Antibody variants against a PUA domain-containing protein

The starting design is an antibody Fv that sits across the strands, loops and a helix of a PUA domain-containing protein from Thermoplasmata. All structures and binding effects described here are computed, and none comes from a laboratory measurement.

Target sequence: MFKKLKEDDLICRFVIDGNDNKIGESIALDGDILIVKSKNKFLGIPLKHVEDVGKALKVKGLINYDKAEEMGKEWYRRNGGLQVGDSG

Starting design: VH: QVQLVQSGAEVKKPGASVKVSCKASGYTFTDYFMNWVRQAPRQGLEWMGMISASVGQTRYAQKFKDRVTMTRDTSTSTVYMELSSLRSEDTAVYYCARGTSIHGPTSGLDYWGQGTLVTVSS VL: DIVMTQTPLSLSVTPGQPASISCRSSESLEDPDGETYLYWYLHKPGQPPQLLIYLVSNRASGVPDRFSGSGSGTDFTLKISRVEAEDVGVYYCMQQFDRPLTFGGGTKVEIK

This is the structural model for those sequences.
């Protein structure tokens, strides 16, 4: 039985792969997709693949990086670069 | 020029709430997290939590999790921190501080507001 | 929580002389890629805190080169090669390796 994740424990965390290599740092949740800043890229990773291992969030299984980058770019198009005074 | 301007000093009674504002200018507000840090008299700096300006998602220090609420208004580039159930030990200067950009390296808390004194006394 | 311990608690320095401040963390601040999340701040009287050094050794924009940071793992040092009157204040180290963010207890620097 895997540990259940809480939203307020999921942002601003180091994110690692199955070999404990750093993927990046979590910056947002978009529904059930964790958004990870990885150098100059944004990755979207489904939470069902994510486990909290204490000092980091670990991505279980194989990562489809092309799909993860596609989801990250879409998140950024919706949320990145907003300006002060945007229409409300 | 990056600027963070906070609301003025507050005097509160125990059990009340306080809401401090922090208005940002001179940068793309939604590209950054905003942090809140306080300093009680003759004490060190204590981190309270952070909020994503873009999506409004938060992470709070466990000590404050049940009493603090952080919100933001992108139309005015303003972040708010509300602390409830005030006690005398909450007397402190409260700072907003700009944190990690969603784009660049982790540069720490690089610009700080001027501070807001909150005094809790009976 | 990661505990940050600074020494000394205060320094009284003749202008033009060097100063050195030590910071020790209770855990390593180094990530798997070797990057170390240690920062230095100066809190001058009547002003908000100011970032001096990020990621151990990088000077923030506008910070004079008489300030330098060094260290690794759990042991870090801030050095001021020649202390000037404008350097008076309380210096803090801070870690951003884990949450909550934590600061050292501060080192007060005064001109003798």
């Amino acid at each position: 039985m895997f540990k259940k994740l809480k939203e307020d424990d999921l942002i601003c965390r180091f994110v690692i792969d199955g070999n404990d290599n750093k993927i990046g740092e979590s910056i947002a949740l978009d529904g059930d997709i964790l958004i990870v800043k990885s150098k100059n890229k944004f990755l979207g990773i489904p939470l069902k693949h994510v486990e909290d291992v204490g000092k980091a969030l670990k991505v279980k299984g194989l990562i489809n990086y092309d799909k993860a980058e596609e989801m990250g770019k879409e998140w950024y198009r919706r949320n990145g670069g907003l300006q002060v005074g945007d229409s409300g | 020029q990056v600027q963070l301007v906070q609301s003025g000093a507050e005097v509160k009674k125990p059990g009340a709430s306080v809401k401090v504002s922090c208005k940002a200018s001179g940068y793309t507000f939604t590209d950054y997290f905003m942090n809140w840090v306080r300093q009680a008299p003759r004490q060190g700096l204590e981190w309270m939590g952070m909020i994503s300006a873009s999506v409004g998602q938060t992470r709070y220090a466990q000590k404050f999790k049940d009493r603090v609420t952080m919100t933001r208004d992108t139309s005015t580039s303003t972040v708010y921190m509300e602390l409830s159930s005030l006690r005398s030990e909450d007397t402190a200067v409260y700072y907003c501080a700009r944190g990690t950009s969603i784009h660049g390296p982790t540069s720490g808390l690089d610009y700080w507001g001027q501070g807001t004194l909150v005094t809790v006394s009976s | 929580d990661i505990v940050m311990t600074q020494t000394p608690l205060s320094l009284s320095v003749t202008p033009g002389q060097p100063a050195s401040i030590s910071c020790r963390s209770s855990e390593s601040l180094e990530d798997p890629d070797g990057e170390t999340y240690l920062y230095w701040y100066l809190h001058k009287p009547g002003q908000p805190p100011q970032l001096l050094i990020y990621l151990v050794s990088n000077r923030a924009s506008g910070v004079p080169d008489r300030f330098s940071g060094s260290g690794s793992g759990t042991d870090f040092t801030l050095k001021i090669s020649r202390v000037e009157a404008e350097d008076v204040g309380v210096y803090y180290c801070m870690q951003q390796f884990d949450r909550p963010l934590t600061f050292g207890g501060g080192t007060k620097v005064e001109i003798k």

Binder residues carry H: for the heavy chain or L: for the light chain, and target residues have no prefix. Numbering runs sequentially along each chain and follows no antibody scheme.

CDR-H3 rests on Ile27, Phe42, Trp75 and Tyr76, with its backbone hydrogen-bonded to Lys37. CDR-H2 reaches from Ile11 and Leu29 to the helix bearing Trp75 and Asn79, while the light chain gathers around Phe14 and Lys22. Each round alters the parent sequence, meaning the best design so far, and is judged against it.

Round 1. CDR-H2 residue H:Gln57 lies against Leu29 and hydrogen-bonds to its backbone. What does H:Gln57 to Ser do?

Prediction: The variant is inferior by the score. No reliable pose emerges, but serine is probably too short to reach the backbone that glutamine holds.

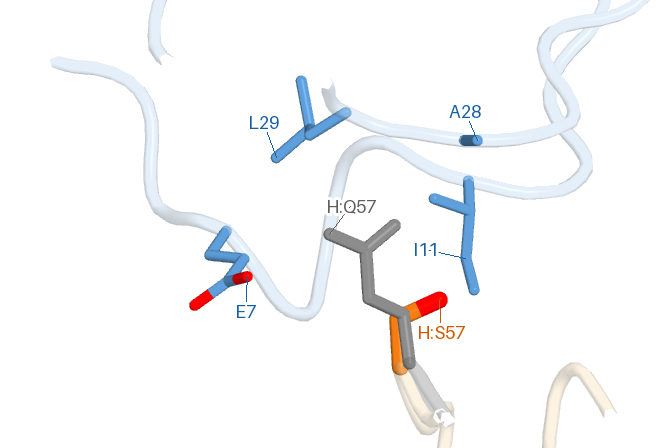
H:Gln57 to Ser overlaid on the parent's pose, with the old side chain gray, the new one orange, and target residues Glu7, Ile11, Ala28 and Leu29 blue. Throughout, dashed lines are the polar contacts of just the one model drawn; the description keeps to bonds found in a majority of the models.

Round 2. How does H:Gln57 to Leu fare at the same contact with Leu29?

Prediction: Computed affinity is far lower, and the binder's placement is uncertain. Leucine has similar bulk but no side-chain hydrogen bonding, so it may leave the target's backbone without a polar partner.

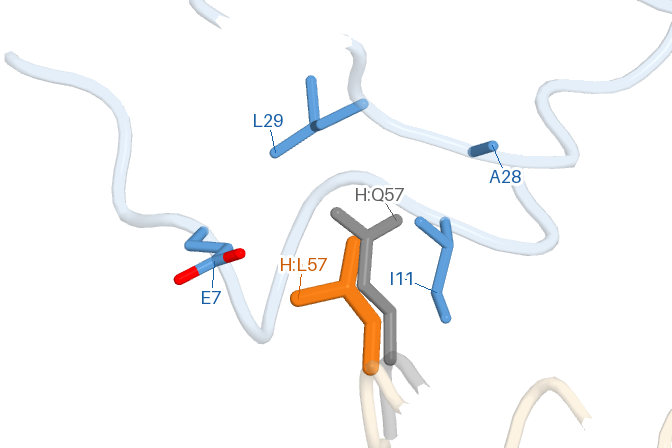
H:Gln57 to Leu overlaid on the parent's pose, near Ile11, Ala28 and Leu29.

Round 3. What about H:Gln57 to Asn, which shortens the amide side chain that meets Leu29 by one carbon?

Prediction: It scores as inferior, with no dependable structure, and H:Gln57 stays. Taken together, these replacements suggest that the site needs both the amide and glutamine's reach.

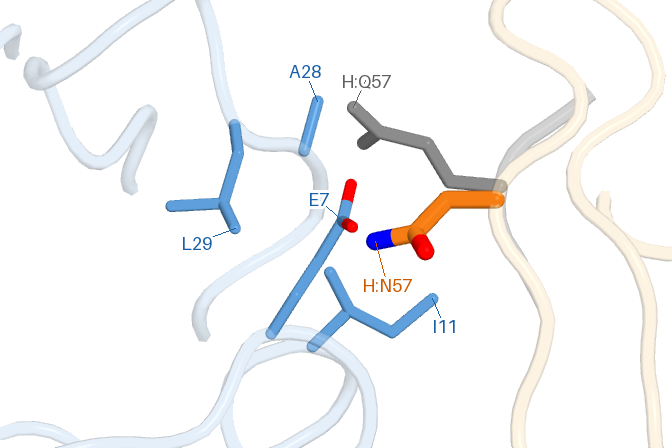
H:Gln57 to Asn overlaid on the parent's pose, near Ile11, Ala28 and Leu29.

Round 4. In CDR-H3, H:His103 touches Phe42 and Tyr76 and hydrogen-bonds to the latter. What follows from H:His103 to Gly?

Prediction: Expected affinity is lower, so histidine is retained. The complex cannot be modelled with confidence, but removing the side chain plausibly uncovers the aromatic patch and loosens the loop.

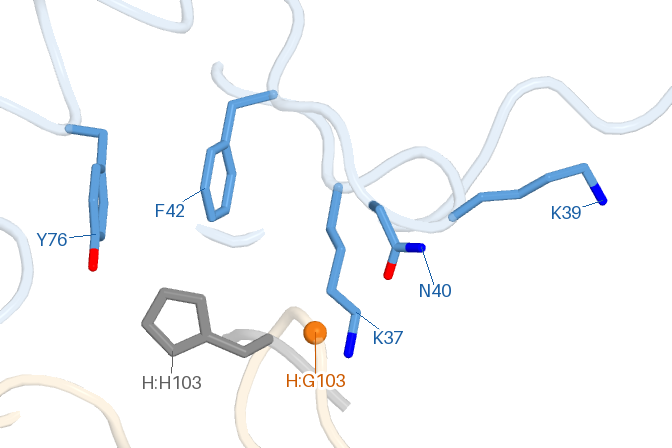
H:His103 to Gly overlaid on the parent's pose, with Lys37, Phe42 and Tyr76.

Round 5. H:Thr106, also in CDR-H3, only grazes Glu25. What is the effect of H:Thr106 to Arg?

Prediction: This variant is far superior by the score and becomes the parent sequence. Arginine forms a salt bridge with Glu25, lies along Glu25 and Phe14, and hydrogen-bonds to the backbone of Cys12. Its length and positive charge probably let it engage an acidic spot on the target's strands that threonine hardly reaches.

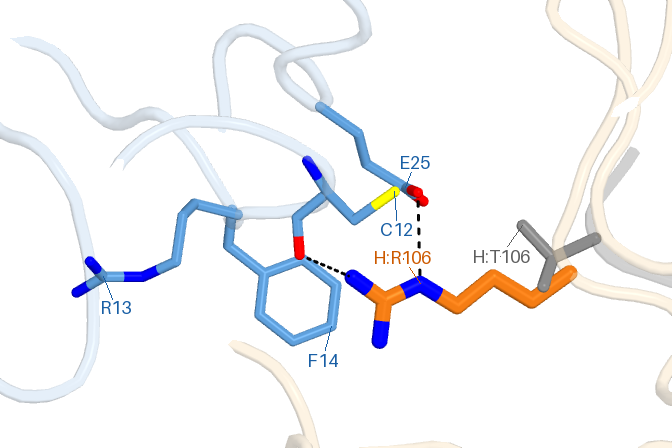
H:Thr106 to Arg beside Cys12, Arg13, Phe14 and Glu25.

Round 6. L:Arg99 in CDR-L3 makes only marginal contact with Cys12. How does L:Arg99 to His compare?

Prediction: Modelled affinity is higher, and the replacement is carried forward. Histidine settles against Cys12, although H:Gln57 loses a contact with Glu7. A compact, mostly neutral ring may suit the nonpolar cysteine better than a long, charged chain does.

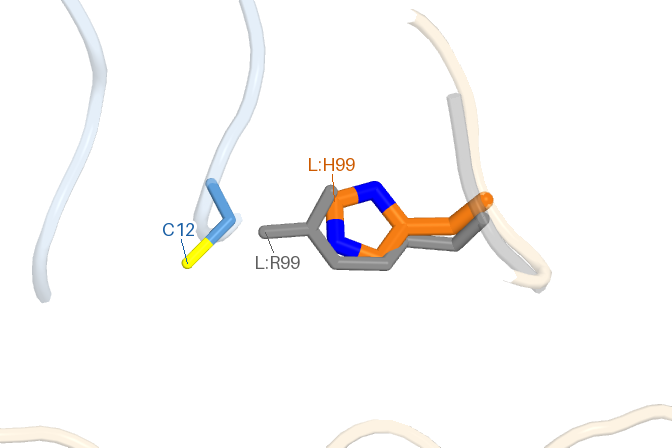
L:Arg99 to His next to Cys12.

Round 7. H:Arg106 pairs with Glu25, rests on Phe14 and bonds to the Cys12 backbone. What happens with H:Arg106 to Tyr?

Prediction: By the score it is far inferior, and arginine stays. There is no trustworthy pose to inspect. Tyrosine is large but cannot form the salt bridge, which suggests that charge and hydrogen bonding matter more here than bulk.

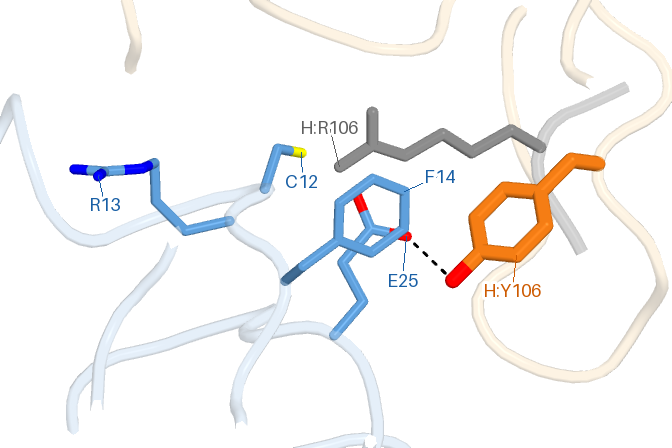
H:Arg106 to Tyr with Cys12, Arg13, Phe14 and Glu25.

Round 8. H:Ser54 in CDR-H2 just brushes Trp75 and Asn79 on the target's helix. What comes of H:Ser54 to Phe?

Prediction: The computed affinity is higher, and H:Phe54 joins the parent sequence. Its ring presses against Trp75, Tyr76 and Asn79, likely covering aromatic surface that serine leaves open. Elsewhere, H:Gln57 gains contact with Ala28, and framework residue H:Lys65 now packs against Asp8.

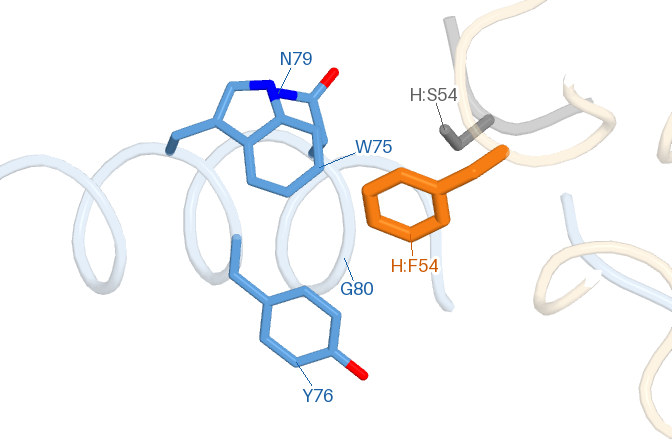
H:Ser54 to Phe beside Trp75, Tyr76, Asn79 and Gly80.

Round 9. The neighbouring H:Val55 leans on Trp75 and Asn79. What does H:Val55 to Ile do?

Prediction: The two score about level, so valine remains. Isoleucine keeps those contacts and also reaches Ala28, but valine apparently supplies enough hydrophobic surface already.

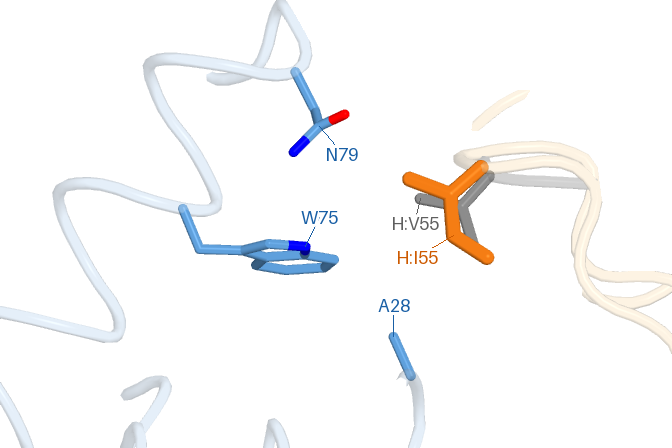
H:Val55 to Ile among Ala28, Trp75 and Asn79.

Round 10. How does H:Val55 to Gly fare in that same spot against Trp75 and Asn79?

Prediction: It is inferior by the score and is set aside. Glycine makes no lasting contact with the target. H:Gln57 trades its packing on Leu29 for Ile11, H:Lys65 stops packing against Asp8, and L:Asp98 gains a salt bridge with Lys55. The likeliest cost is the lost nonpolar contact with the helix.

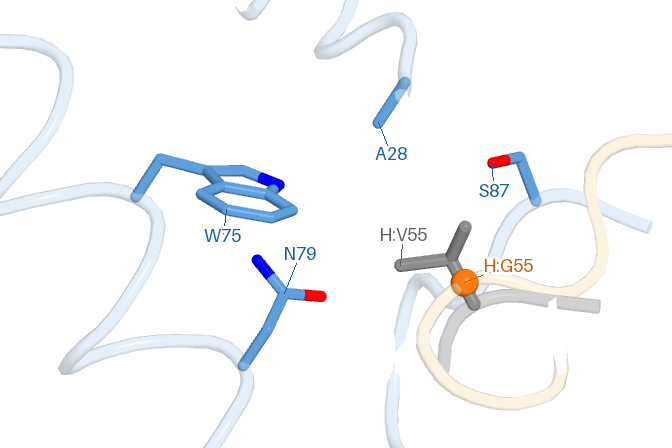
H:Val55 to Gly with Ala28, Trp75 and Asn79.

Round 11. L:Asp31 in CDR-L1 touches Phe14 and forms a salt bridge with Lys22. What is the effect of L:Asp31 to Tyr?

Prediction: Expected affinity is essentially unchanged, and aspartate is kept. Tyrosine lies against Phe14 and Lys22, while L:Asp33 takes over the salt bridge, which may explain the tolerance. L:Phe97 gains contact with Lys55, but packing is lost between L:Pro32 and Lys22 and between H:Lys65 and Asp8.

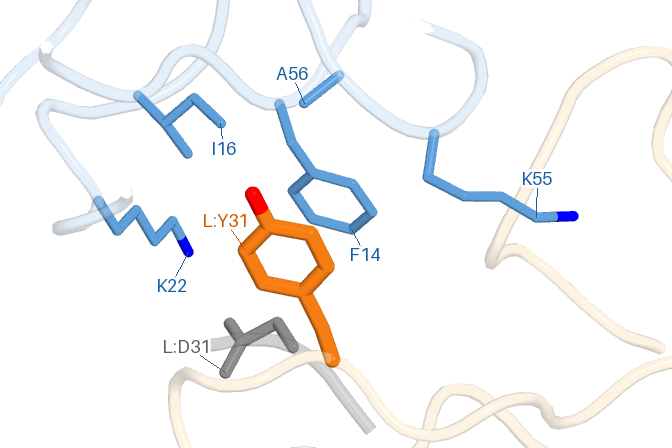
L:Asp31 to Tyr near Phe14, Ile16, Lys22 and Lys55.

Round 12. H:Phe54 covers Trp75, Tyr76 and Asn79. What follows from H:Phe54 to Glu?

Prediction: Affinity is predicted to be lower, so phenylalanine stays. Glutamate still meets Trp75 and Asn79 and adds a hydrogen bond to the Gly80 backbone, while L:Asp98 pairs with Lys55. However, the contact with Tyr76 disappears, and H:Gln57 leaves Ala28. The new polar bonds seemingly do not repay the cost of putting a charge where a ring met aromatic surface.

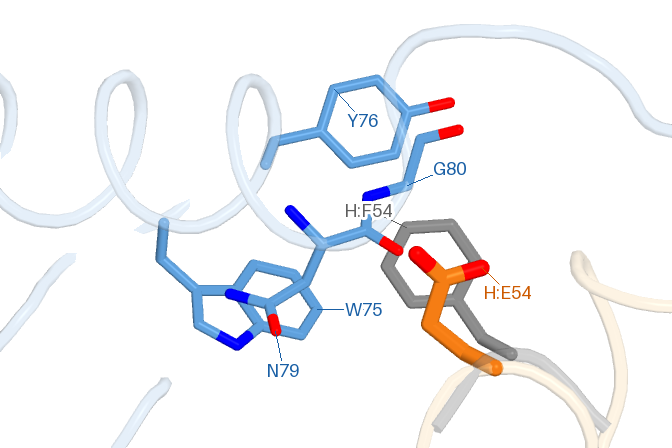
H:Phe54 to Glu beside Trp75, Tyr76, Asn79 and Gly80.

Round 13. L:Gln96 in CDR-L3 has no persistent contact with the target. What happens with L:Gln96 to Glu?

Prediction: The score hardly moves, and the parent sequence stands. Glutamate does not engage the target either, so its charge is probably too distant to matter.

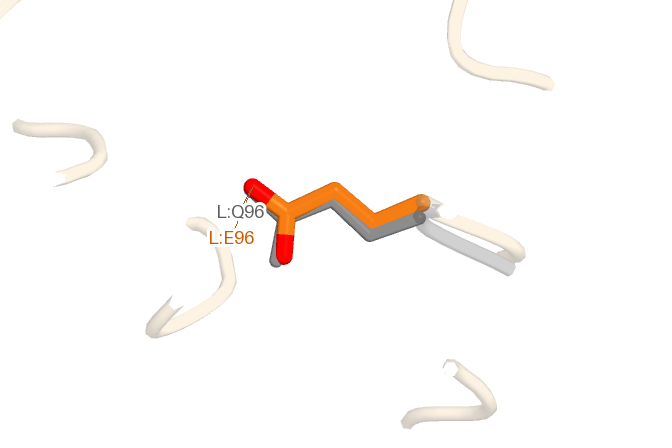
L:Gln96 to Glu, with no target residue near enough to be drawn.

Round 14. L:Phe97, also in CDR-L3, sits against Phe14. How does L:Phe97 to Lys compare?

Prediction: Modelled affinity is about the same, and the replacement is not adopted. Lysine only skims Phe14, L:Pro32 picks up Ile16, and H:Lys65 loses its packing with Asp8. The ring at this position may add little because other binder residues also cover Phe14.

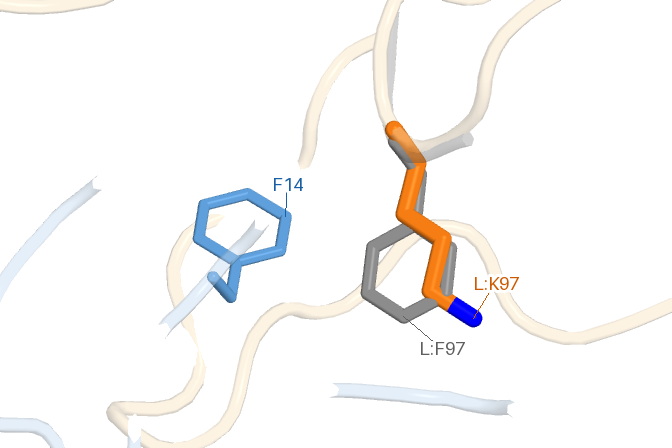
L:Phe97 to Lys next to Phe14.

Round 15. H:His103 rests on Phe42 and Tyr76, with a hydrogen bond to the tyrosine. What does H:His103 to Thr do?

Prediction: The variant is comparable by the score, leaving histidine in place. Threonine keeps only the Phe42 contact, and H:Arg59 takes over from H:Lys65 in packing against Asp8. Set beside the glycine result, this suggests that a side chain on Phe42 matters more than the bond to Tyr76.

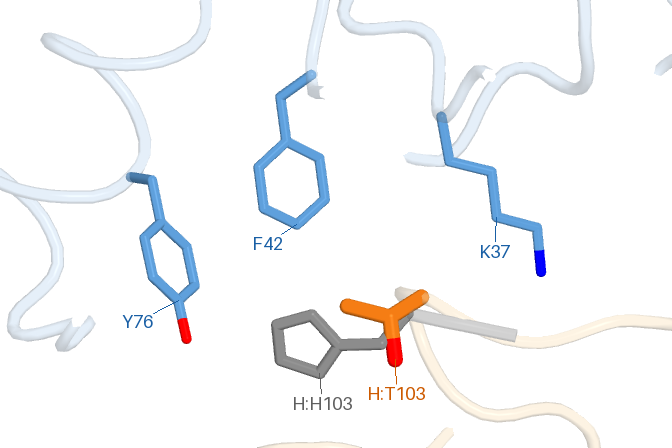
H:His103 to Thr with Lys37, Phe42 and Tyr76.

Round 16. What comes of L:Phe97 to Asn, which puts a small amide in place of the ring touching Phe14?

Prediction: Computed affinity stays much as it was, and phenylalanine remains. Asparagine scarcely reaches Phe14, and H:Lys65 again loses its packing with Asp8. As with lysine, close contact from this position appears dispensable.

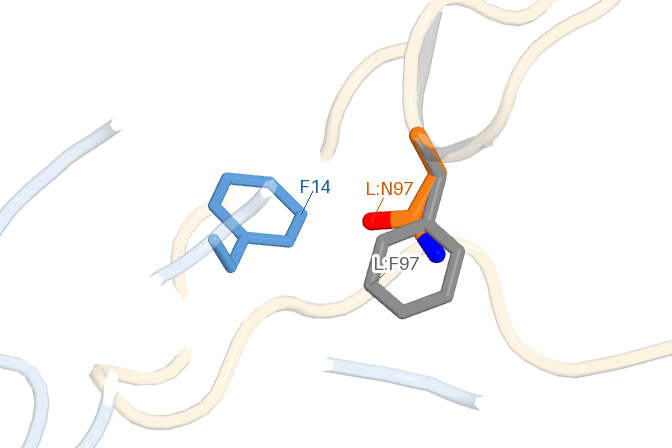
L:Phe97 to Asn next to Phe14.

Round 17. How does H:His103 to Phe fare, given that histidine both lies against Phe42 and Tyr76 and hydrogen-bonds to Tyr76?

Prediction: Neither is clearly superior by the score, so the parent sequence is unchanged. Phenylalanine touches both target rings without the hydrogen bond, supporting the inference that packing is this position's main job.

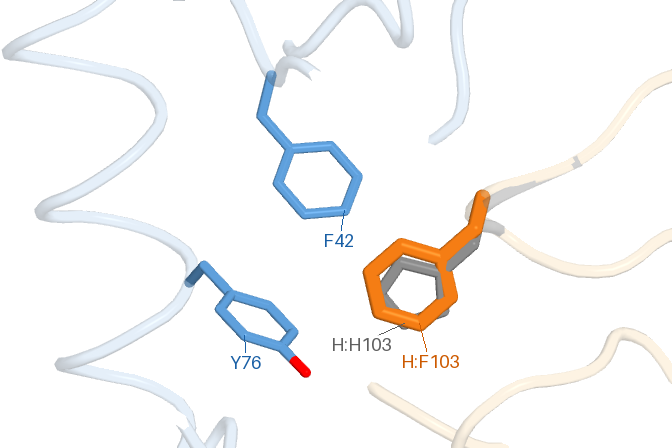
H:His103 to Phe beside Phe42 and Tyr76.

The best design overall carries H:Ser54 to Phe, H:Thr106 to Arg and L:Arg99 to His. Its predicted affinity is far higher than that of the starting design, and its interface is modelled with confidence.

Final design: VH: QVQLVQSGAEVKKPGASVKVSCKASGYTFTDYFMNWVRQAPRQGLEWMGMISAFVGQTRYAQKFKDRVTMTRDTSTSTVYMELSSLRSEDTAVYYCARGTSIHGPRSGLDYWGQGTLVTVSS VL: DIVMTQTPLSLSVTPGQPASISCRSSESLEDPDGETYLYWYLHKPGQPPQLLIYLVSNRASGVPDRFSGSGSGTDFTLKISRVEAEDVGVYYCMQQFDHPLTFGGGTKVEIK

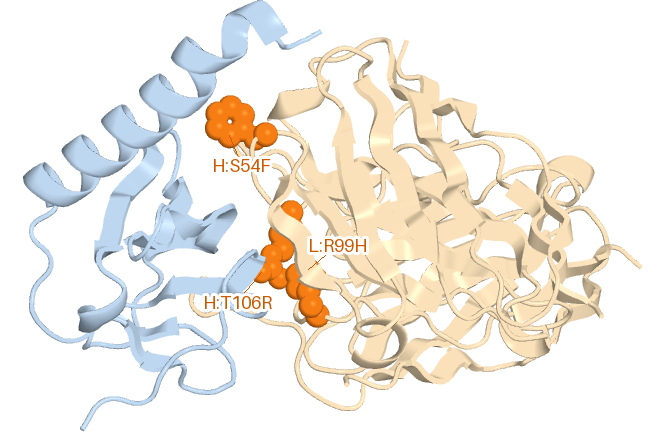
The whole final complex, with the target pale blue, the binder pale orange, and the side chains that differ from the start as orange spheres.

What does this target want from a binder? On its strands, the predictions favor polar side chains with enough reach: arginine at H:106 for Glu25 and the Cys12 backbone, and glutamine at H:57 for the Leu29 backbone. Against the helix they favor hydrophobic cover, with an aromatic ring at H:54 and valine or isoleucine at H:55. They also prefer histidine to arginine at L:99, beside Cys12, and call for a side chain at H:103 that touches Phe42, whether histidine, threonine or phenylalanine.

Positions L:31, L:96 and L:97 tolerate the replacements tried, with no clear predicted gain. The predictions argue against shortening H:Gln57 or making it nonpolar, exchanging H:Arg106 for an uncharged residue, placing a small polar or acidic side chain at H:54, and cutting H:55 or H:103 back to glycine.